The target was L-rhamnose mutarotase from Lentisphaera.

Target sequence: MSEAIYGSTNPKESLDKDSVQRFGSMVELDLEKEAYYRELHANVWEGVQAKIHECNIRNYNIFVAPINGKKYLFSFFEYVGTDLEADMGKFPQDEETLRWWKETDPCQKRVEGTPDGEQWLGLERVFYQA

Starting minibinder sequence: SRDLLEIAKAKKLPAGERAFYMLYLEVKEELERLGGSGDVEEVVDETVKKYYPQYFSSISFEEVKEVIVEYFQ

The two are predicted to dock like this:
Amino acid sequence: MSEAIYGSTNPKESLDKDSVQRFGSMVELDLEKEAYYRELHANVWEGVQAKIHECNIRNYNIFVAPINGKKYLFSFFEYVGTDLEADMGKFPQDEETLRWWKETDPCQKRVEGTPDGEQWLGLERVFYQA
Amino acid sequence: SRDLLEIAKAKKLPAGERAFYMLYLEVKEELERLGGSGDVEEVVDETVKKYYPQYFSSISFEEVKEVIVEYFQ
């Protein structure tokens, strides 16, 4: 396992100086379901958007990258709350969020290293500049 | 107080709460479709079999099933 290298533009602390935490993640996109995935994310359900906002997530992005004949999704978001565990725990208790995941999860394939019971692999940040 | 997350933690399973709540939803909907005549353990078994490959690779099928069955008891 590679050792992390910390410095002024890759700090060890997860909480940045503006009191925000920043997260990147990845998952494979099932090519057979790409069109449905894109349709879903062009018109995200209002209740899903509201829950994301309620849980103090801001500037949420999902990017598509074609790699070696497959496609991968890379996400980024900022967390602006004060109790990450409590806020993240609200999503799976929200029935509309669960119904949303029922539509989106089958469009995705977990990549190697994704923890059991999770859908997205959390990525290590190596550079940050405000 | 009978939270899925609390059951999984009590069994010392890895925290993957998303998958457990997804299984909960699927089992709940199937039991509703069966109108109260469904066998909980059979519904859980079939549901976990169907979705296990989507969410799990190291936690055993039986361990996952035990969490969901306990929640519905």
């Amino acid at each position: 396992m590679s050792e992390a290298i910390y410095g002024s533009t890759n700090p060890k602390e997860s909480l940045d100086k503006d009191s925000v935490q920043r997260f990147g993640s990845m998952v494979e996109l099932d090519l057979e379901k790409e069109a449905y995935y894109r349709e879903l994310h062009a018109n995200v359900w209002e209740g899903v958007q509201a829950k994301i906002h309620e849980c103090n997530i801001r500037n949420y992005n999902i990017f598509v990258a074609p790699i070696n004949g497959k496609k991968y999704l890379f996400s980024f978001f900022e967390y602006v709350g004060t109790d990450l565990e409590a806020d993240m725990g609200k999503f799976p208790q929200d029935e509309e969020t669960l119904r949303w995941w029922k539509e989106t999860d089958p469009c995705q394939k977990r990549v190697e290293g994704t923890p059991d019971g999770e859908q997205w692999l959390g990525l290590e940040r190596v550079f940050y500049q405000a | 107080s009978r939270d899925l997350l609390e059951i999984a933690k009590a069994k010392k399973l890895p925290a993957g709460e998303r998958a457990f709540y997804m299984l909960y939803l699927e089992v709940k909907e199937e039991l509703e479709r069966l109108g109260g005549s469904g066998d909980v353990e059979e519904v859980v078994d079939e549901t976990v079999k169907k979705y296990y490959p989507q969410y799990f690779s190291s936690i055993s099928f039986e361990e996952v099933k035990e969490v969901i069955v306990e929640y519905f008891q």

All structures and binding outcomes described here were computed, not measured.

The first candidate changed the binder's Arg18 to Asn, Met22 to Asn and Phe56 to Gln. Arg18 had formed a salt bridge with target Asp105 and lain against Trp101 and Gln119. Met22 had touched target Leu98, Trp101 and Lys102, and Phe56 target Asp116 and Gly117. The variant showed far poorer predicted binding than the starting design, which remained the reference. It could not be placed reliably on the target, perhaps because small, neutral polar groups supplied neither the charge nor the hydrophobic surface.

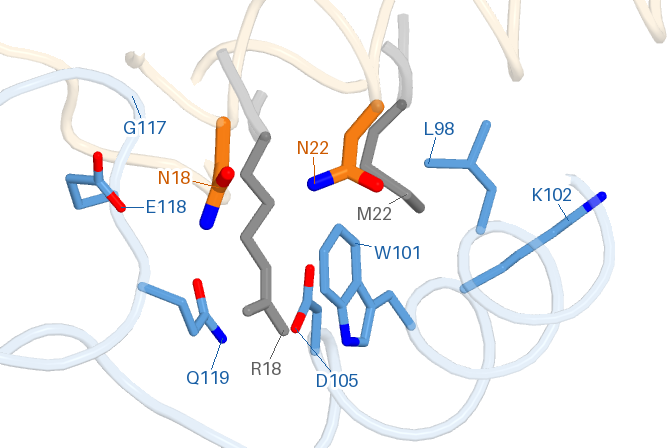
Arg18 to Asn and Met22 to Asn, overlaid on the earlier pose near target Trp101 and Asp105, with old side chains gray, new ones orange and target residues blue. Here and below, any dashes link polar atoms that lie close in one sampled model; the discussion ignores those that don't recur across predictions.

The next candidate combined Ala15 to Lys, Arg18 to Tyr and Ser57 to Lys. Ala15 had grazed target Asp116, Ser57 had hydrogen-bonded to it through backbone and side chain, and Arg18 had paired with target Asp105. Modelled binding underperformed the reference. No dependable pose emerged, though tyrosine's inability to form the salt bridge was a plausible cause.

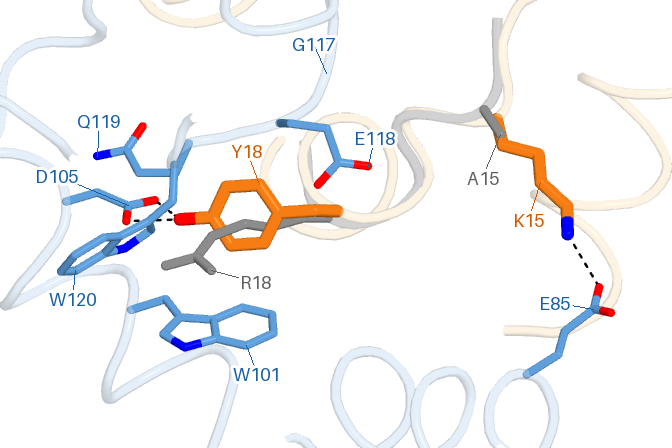
Arg18 to Tyr and Ala15 to Lys, with target Trp101, Asp105 and Gln119.

Lys28 to Phe, Tyr55 to His and Ser58 to Pro followed. Lys28 had formed a salt bridge with target Glu95, Tyr55 had hydrogen-bonded to target Asp105 and Gly117, and Ser58 to target Asp116. After these mutations, the binder was predicted to hold on far more loosely than the reference. Its placement was uncertain. Phenylalanine lacks a charge and proline a backbone NH, so several polar links may have failed together.

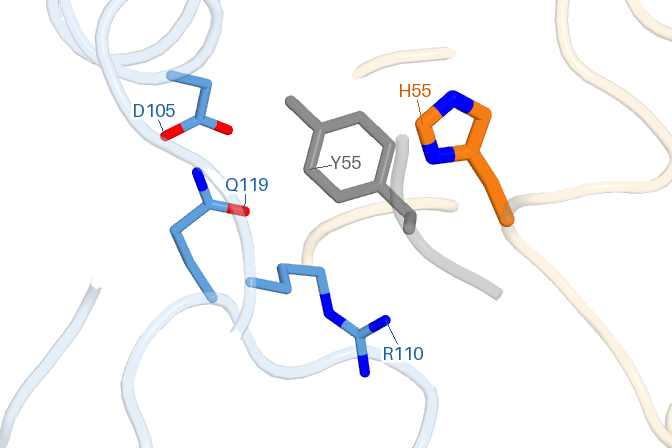
Tyr55 to His, with target Asp105, Arg110 and Gln119.

Another candidate changed Arg18 to Phe, Tyr21 to Leu and Lys28 to Trp, all in the second helix. Tyr21 had rested on target Pro92, Gln93 and Leu98, between the salt bridges made by the other two. The variant showed much poorer computed binding. No trustworthy complex was obtained, possibly because neither new ring could pair with the target's acids.

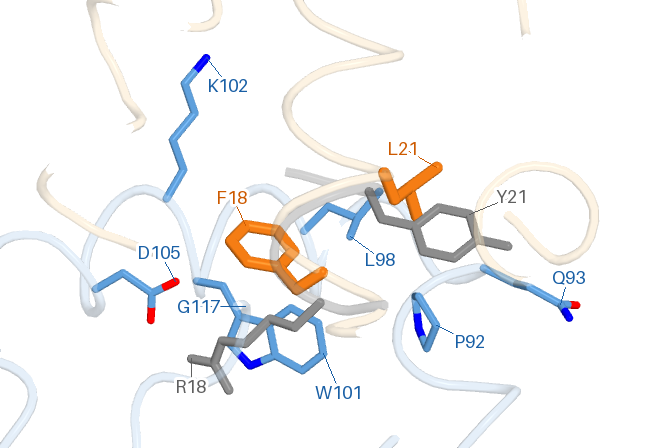
Arg18 to Phe and Tyr21 to Leu, with target Pro92, Leu98, Trp101 and Asp105.

Met22 to Glu and Tyr55 to Leu altered the residues lying against target Leu98 and Trp101 and against target Asp105, respectively. Predicted binding fell far short of the reference, and the pose was unresolved. Glutamate probably suited the hydrophobic patch poorly, while leucine had no hydroxyl to offer the aspartate.

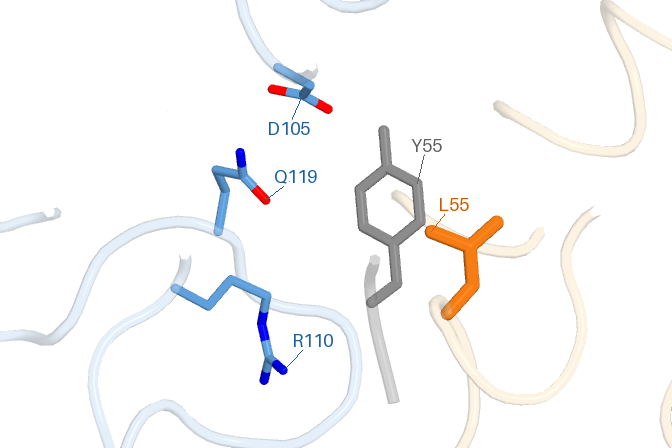
Tyr55 to Leu, with target Asp105, Arg110 and Gln119.

Next came Arg18 to His, Met22 to Phe and Glu29 to Phe. The first two had flanked target Trp101, and Glu29 had formed a salt bridge with target Arg99. The binder was expected to hold on much more loosely than the reference. Again no reliable pose was found. Rigid rings may have been poor substitutes for flexible chains, particularly the charged ones.

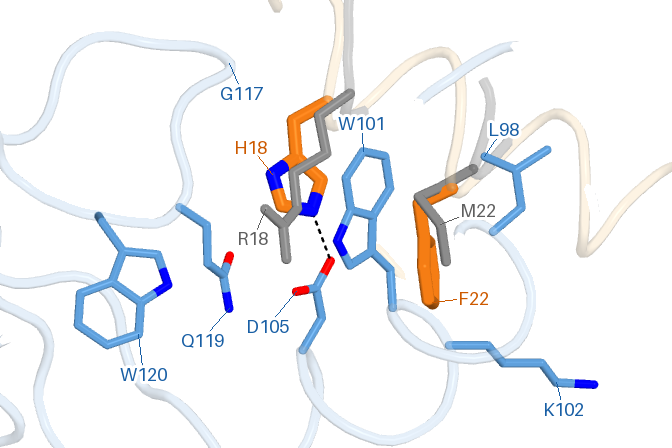
Arg18 to His and Met22 to Phe, with target Leu98, Trp101, Lys102 and Asp105.

Glu17 to Thr was tried alone, at a second-helix position touching target Pro92. The variant showed better predicted binding and became the reference. Thr17 only brushed target Glu118, while the backbone of binder Tyr55 gained a hydrogen bond to target Arg110. Removing a negative charge near an acidic target loop may have helped.

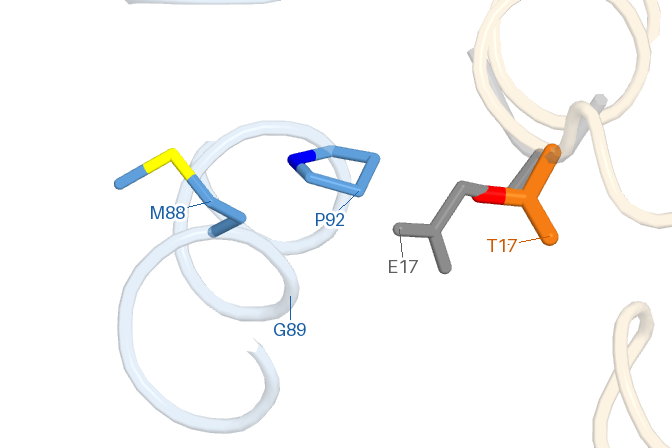
Glu17 to Thr, with target Met88, Gly89 and Pro92.

The following candidate carried Glu26 to Phe, Gln54 to Lys and Val69 to Leu. Glu26 had formed a salt bridge with target Lys102. Gln54, in the third helix, had hydrogen-bonded to the backbone of target Asp105, and Val69 had made no lasting contact. Modelled binding outperformed the reference, and all three mutations were kept. Phe26 lay against target Lys102 without the salt bridge, and Lys54 bonded to the backbones of both target Asp105 and Gln108, although binder Tyr55 lost its new bond. Lysine suits the exposed carbonyls at a helix end, but its share of the gain was not isolated.

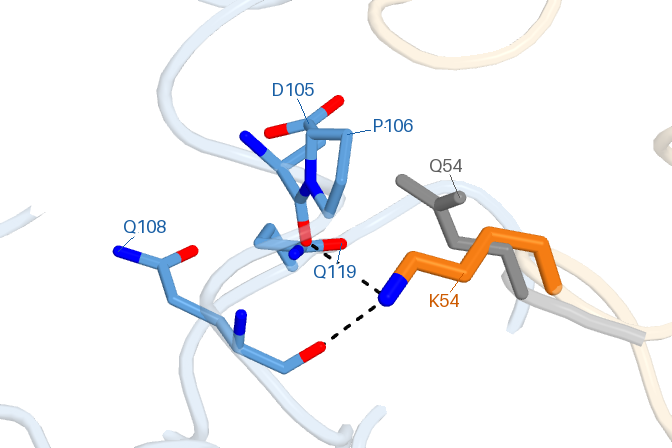
Gln54 to Lys, with target Asp105, Pro106 and Gln108.

Ile7 to Leu was paired with Gly16 to Tyr. Ile7 had made no sustained target contact, while Gly16, in a loop, had skimmed target Asp116, Gly117 and Glu118. The binder was predicted to hold on more tightly, and this candidate became the reference. Tyr16 hydrogen-bonded to target Asp116 and covered it and Gly117, while binder Ala19 lost hold of target Gly117 and binder Phe56 of target Asp116. Since Leu7 still made no contact, the added ring and hydroxyl were the likelier cause.

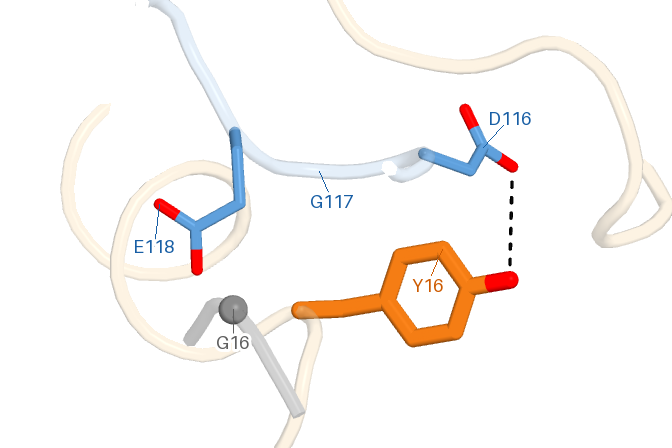
Gly16 to Tyr, with target Asp116, Gly117 and Glu118.

Tyr24 to Gly and Tyr55 to His replaced rings that had met target Leu98 and Asp105, respectively. The variant showed far poorer computed binding. Gly24 made no contact, and His55 bonded only through its backbone, to target Gly117. Binder Lys54 also let go of target Asp105, though it gained a bond to target Arg110. Histidine was probably too short to reach the aspartate, and glycine may have loosened the helix.

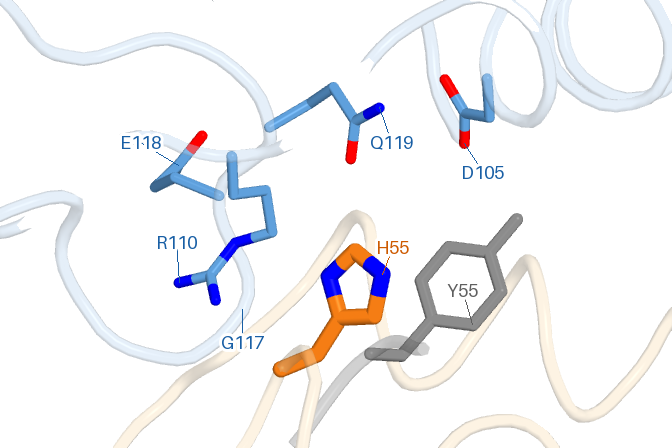
Tyr55 to His, with target Asp105, Arg110 and Gly117.

Ile59 to Val shortened a loop residue whose backbone hydrogen-bonded to target Asp116. Predicted binding underperformed the reference by a wide margin. Val59 kept that bond, and binder Ala19 and Phe56 regained loop contacts, but binder Tyr16 lost its hydrogen bond to target Asp116. Isoleucine may have helped position the binder's loops, although the contacts did not fully explain so large a drop.

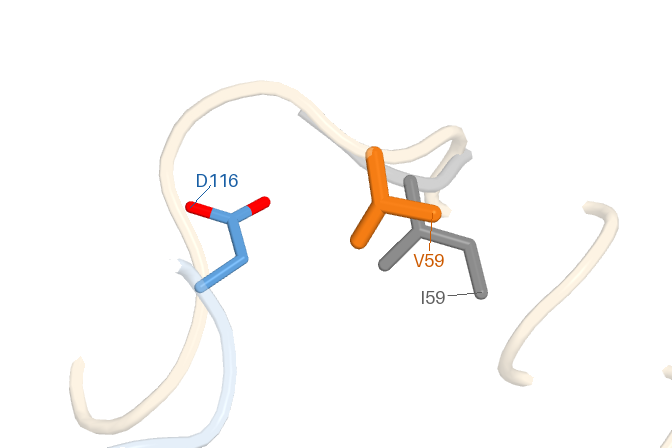
Ile59 to Val, with target Asp116.

Tyr16 to Ser, Leu25 to Phe and Ser57 to Pro came next. Tyr16 and Ser57 had both hydrogen-bonded to target Asp116, and Leu25 had touched target Leu98, Arg99 and Lys102. The binder was expected to hold on more loosely than the reference. Phe25 kept the same neighbors, Ser16 bonded to the backbone of target Gly117, and Pro57 merely leaned on target Arg110 and Asp116. The lost bonds to the aspartate offered a likely explanation.

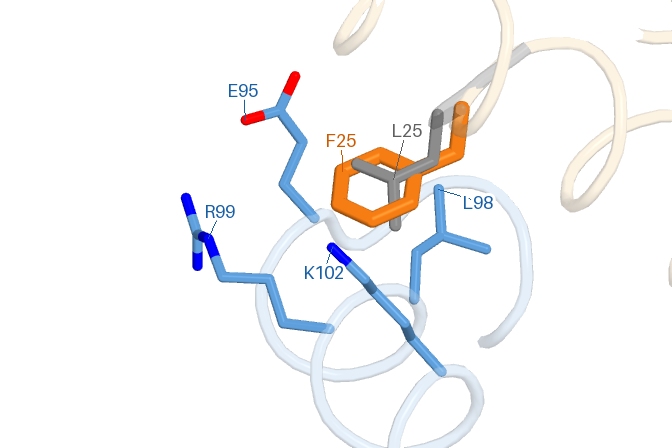
Leu25 to Phe, with target Glu95, Leu98, Arg99 and Lys102.

Leu25 to Phe was then combined with Ala15 to Lys and Ser57 to Lys. Leu25 had sat against target Leu98, Arg99 and Lys102, Ala15 had brushed the target's Asp116 loop, and Ser57 had bonded to that aspartate. The variant showed better predicted binding and became the reference. Phe25 retained leucine's partners, Lys15 made only glancing contact, and Lys57 kept the backbone bond. Binder Lys54 gained a backbone bond to target Arg110, and binder Lys28 no longer sat near the like-charged target Arg99. Extra positive charge beside the acidic loop may have helped. The result also suggested that these three mutations had not driven the earlier losses in which they appeared.

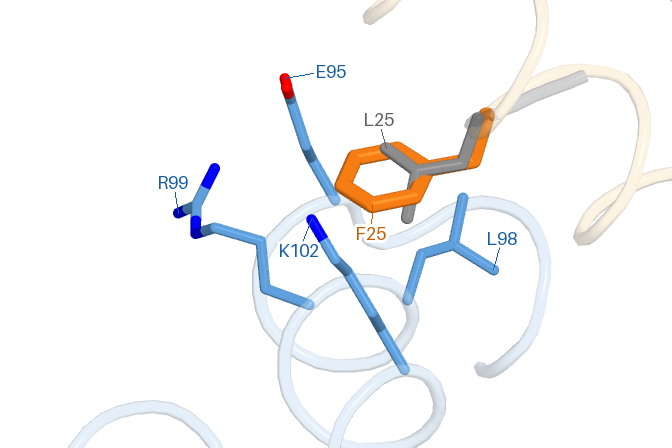
Leu25 to Phe, with target Glu95, Leu98, Arg99 and Lys102.

A further candidate changed Leu23 to Ala, Gly35 to Arg and Ser58 to Lys. Only Ser58 had engaged the target, bonding to Asp116 through backbone and side chain. Modelled binding fell far below the reference. Lys58 lay against the aspartate and kept the backbone bond, but the side-chain bond was gone. That loss may have mattered, as may changes to the fold from the other two mutations.

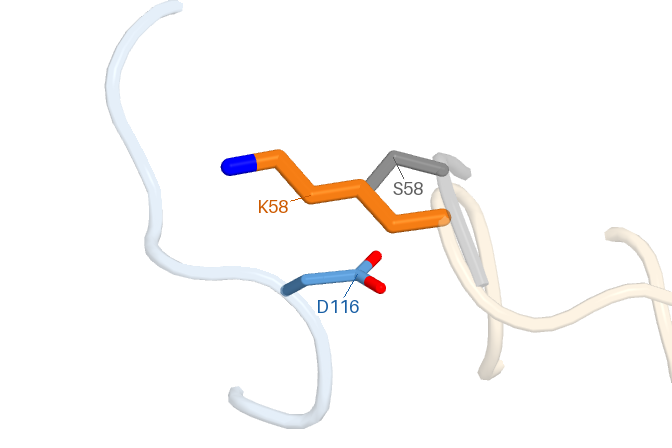
Ser58 to Lys, with target Asp116.

Ser58 to Lys was also tried with Asp39 to Ser and Thr47 to Val, two positions without lasting target contact. The binder was predicted to hold on far more loosely than the reference. Lys58 again bonded to target Asp116 only through its backbone, and binder Tyr16 lost its bond to the same residue. The repeated decline suggested that serine's short hydroxyl fitted here better than a long positive chain, though neither candidate isolated the mutation.

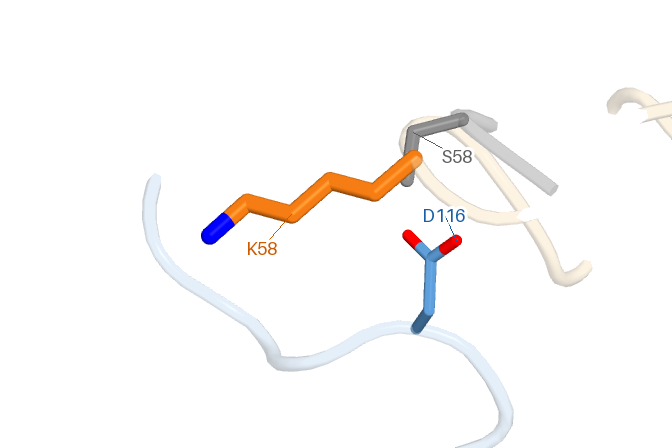
Ser58 to Lys, with target Asp116.

Tyr21 to Phe, Lys28 to His and Pro53 to Gln followed. Tyr21 had touched target Pro92 and Gln93, Lys28 had paired with target Glu95, and Pro53 had grazed target Arg110. The variant showed much poorer computed binding. Phe21 kept tyrosine's contacts, but His28 and Gln53 made none, and binder Arg18 and Lys54 slipped from target Gln119 and Arg110, respectively. The missing salt bridge and the loss of proline's rigidity were both plausible causes.

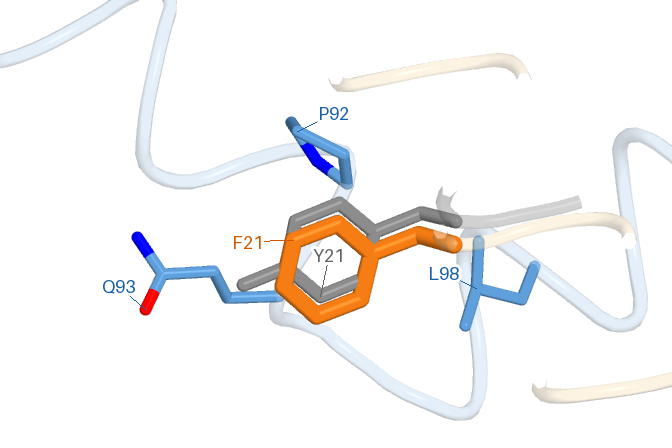
Tyr21 to Phe, with target Pro92, Gln93 and Leu98.

Pro53 to Gln was then joined by Arg18 to Lys and Tyr21 to Met. Pro53 had skimmed target Arg110, Arg18 had met target Trp101, Asp105 and Gln119, and Tyr21 target Pro92 and Gln93. Predicted binding greatly underperformed the reference. Lys18 kept the salt bridge and Trp101 contact but missed target Gln119, Met21 traded target Gln93 for Leu98, and Gln53 still only grazed the target. Charge alone may not replace arginine's broad, flat tip, though the other mutations could also have been responsible.

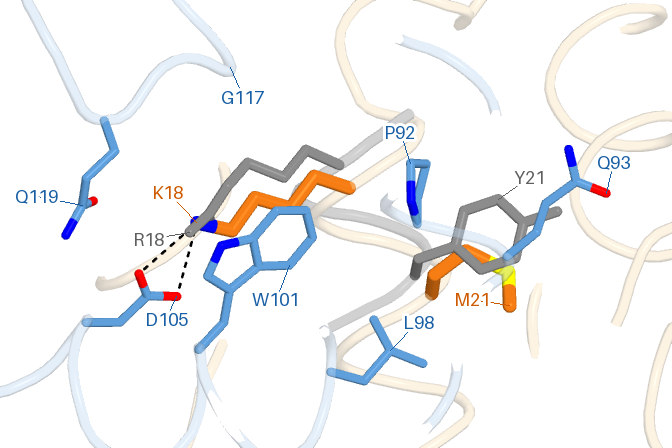
Arg18 to Lys and Tyr21 to Met, with target Pro92, Leu98, Trp101 and Asp105.

Met22 to Tyr was paired with Glu29 to Trp. Met22 had nestled among target Leu98, Trp101 and Lys102, and Glu29 by now formed its salt bridge with target Lys102. The binder was expected to hold on much more loosely than the reference. Tyr22 gained a hydrogen bond to target Asp105 and Trp29 met target Glu95, but both left Lys102. The pose shifted, and binder Tyr16 lost the target loop. The bulkier rings probably pushed the helix out of place.

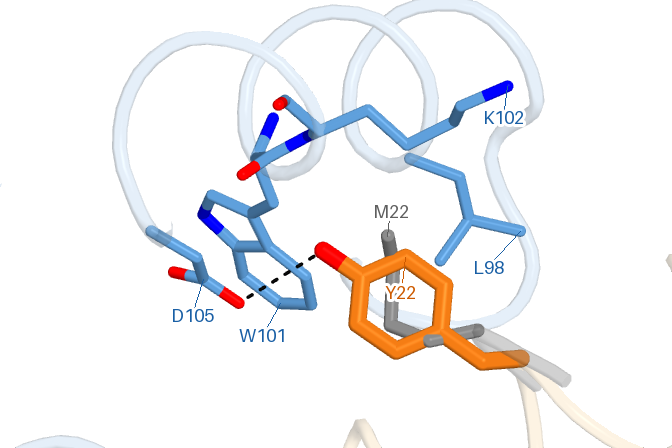
Met22 to Tyr, with target Leu98, Trp101, Lys102 and Asp105.

The best design carried Ile7 to Leu, Ala15 to Lys, Gly16 to Tyr, Glu17 to Thr, Leu25 to Phe, Glu26 to Phe, Gln54 to Lys, Ser57 to Lys and Val69 to Leu. Its predicted binding was far better than the starting design's, and its interface was modelled with confidence.

Final sequence: SRDLLELAKAKKLPKYTRAFYMLYFFVKEELERLGGSGDVEEVVDETVKKYYPKYFKSISFEEVKEVILEYFQ

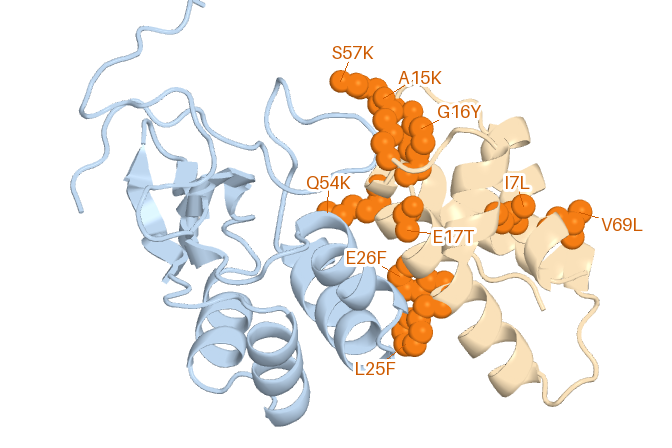
The final complex, with the target pale blue, the binder pale orange and side chains that differ from the start as orange spheres.

The predictions favored a binder that gripped both the target's helical face and its Asp116 loop. On the helical face, they favored flexible, hydrophobic Met22 against target Leu98 and Trp101, surrounded by aromatic rings at binder positions 21, 24, 25 and 26. Binder Lys28 and Glu29 supplied opposite charges for target Glu95 and Lys102. Target Asp105 was best served by binder Arg18 and Tyr55, with Lys54 reaching the neighboring backbone. At target Asp116, the predictions favored the hydroxyls of binder Tyr16 and Ser58, backbone bonds from positions 57 to 59, and isoleucine at 59. Threonine was preferred to glutamate at binder position 17.

Mostly on evidence from combined mutations, the predictions disfavored replacing binder Arg18, Pro53, Tyr55 or Ser58, putting polar or aromatic residues at position 22, removing the charges at 28 and 29, and introducing proline into the loop that held target Asp116.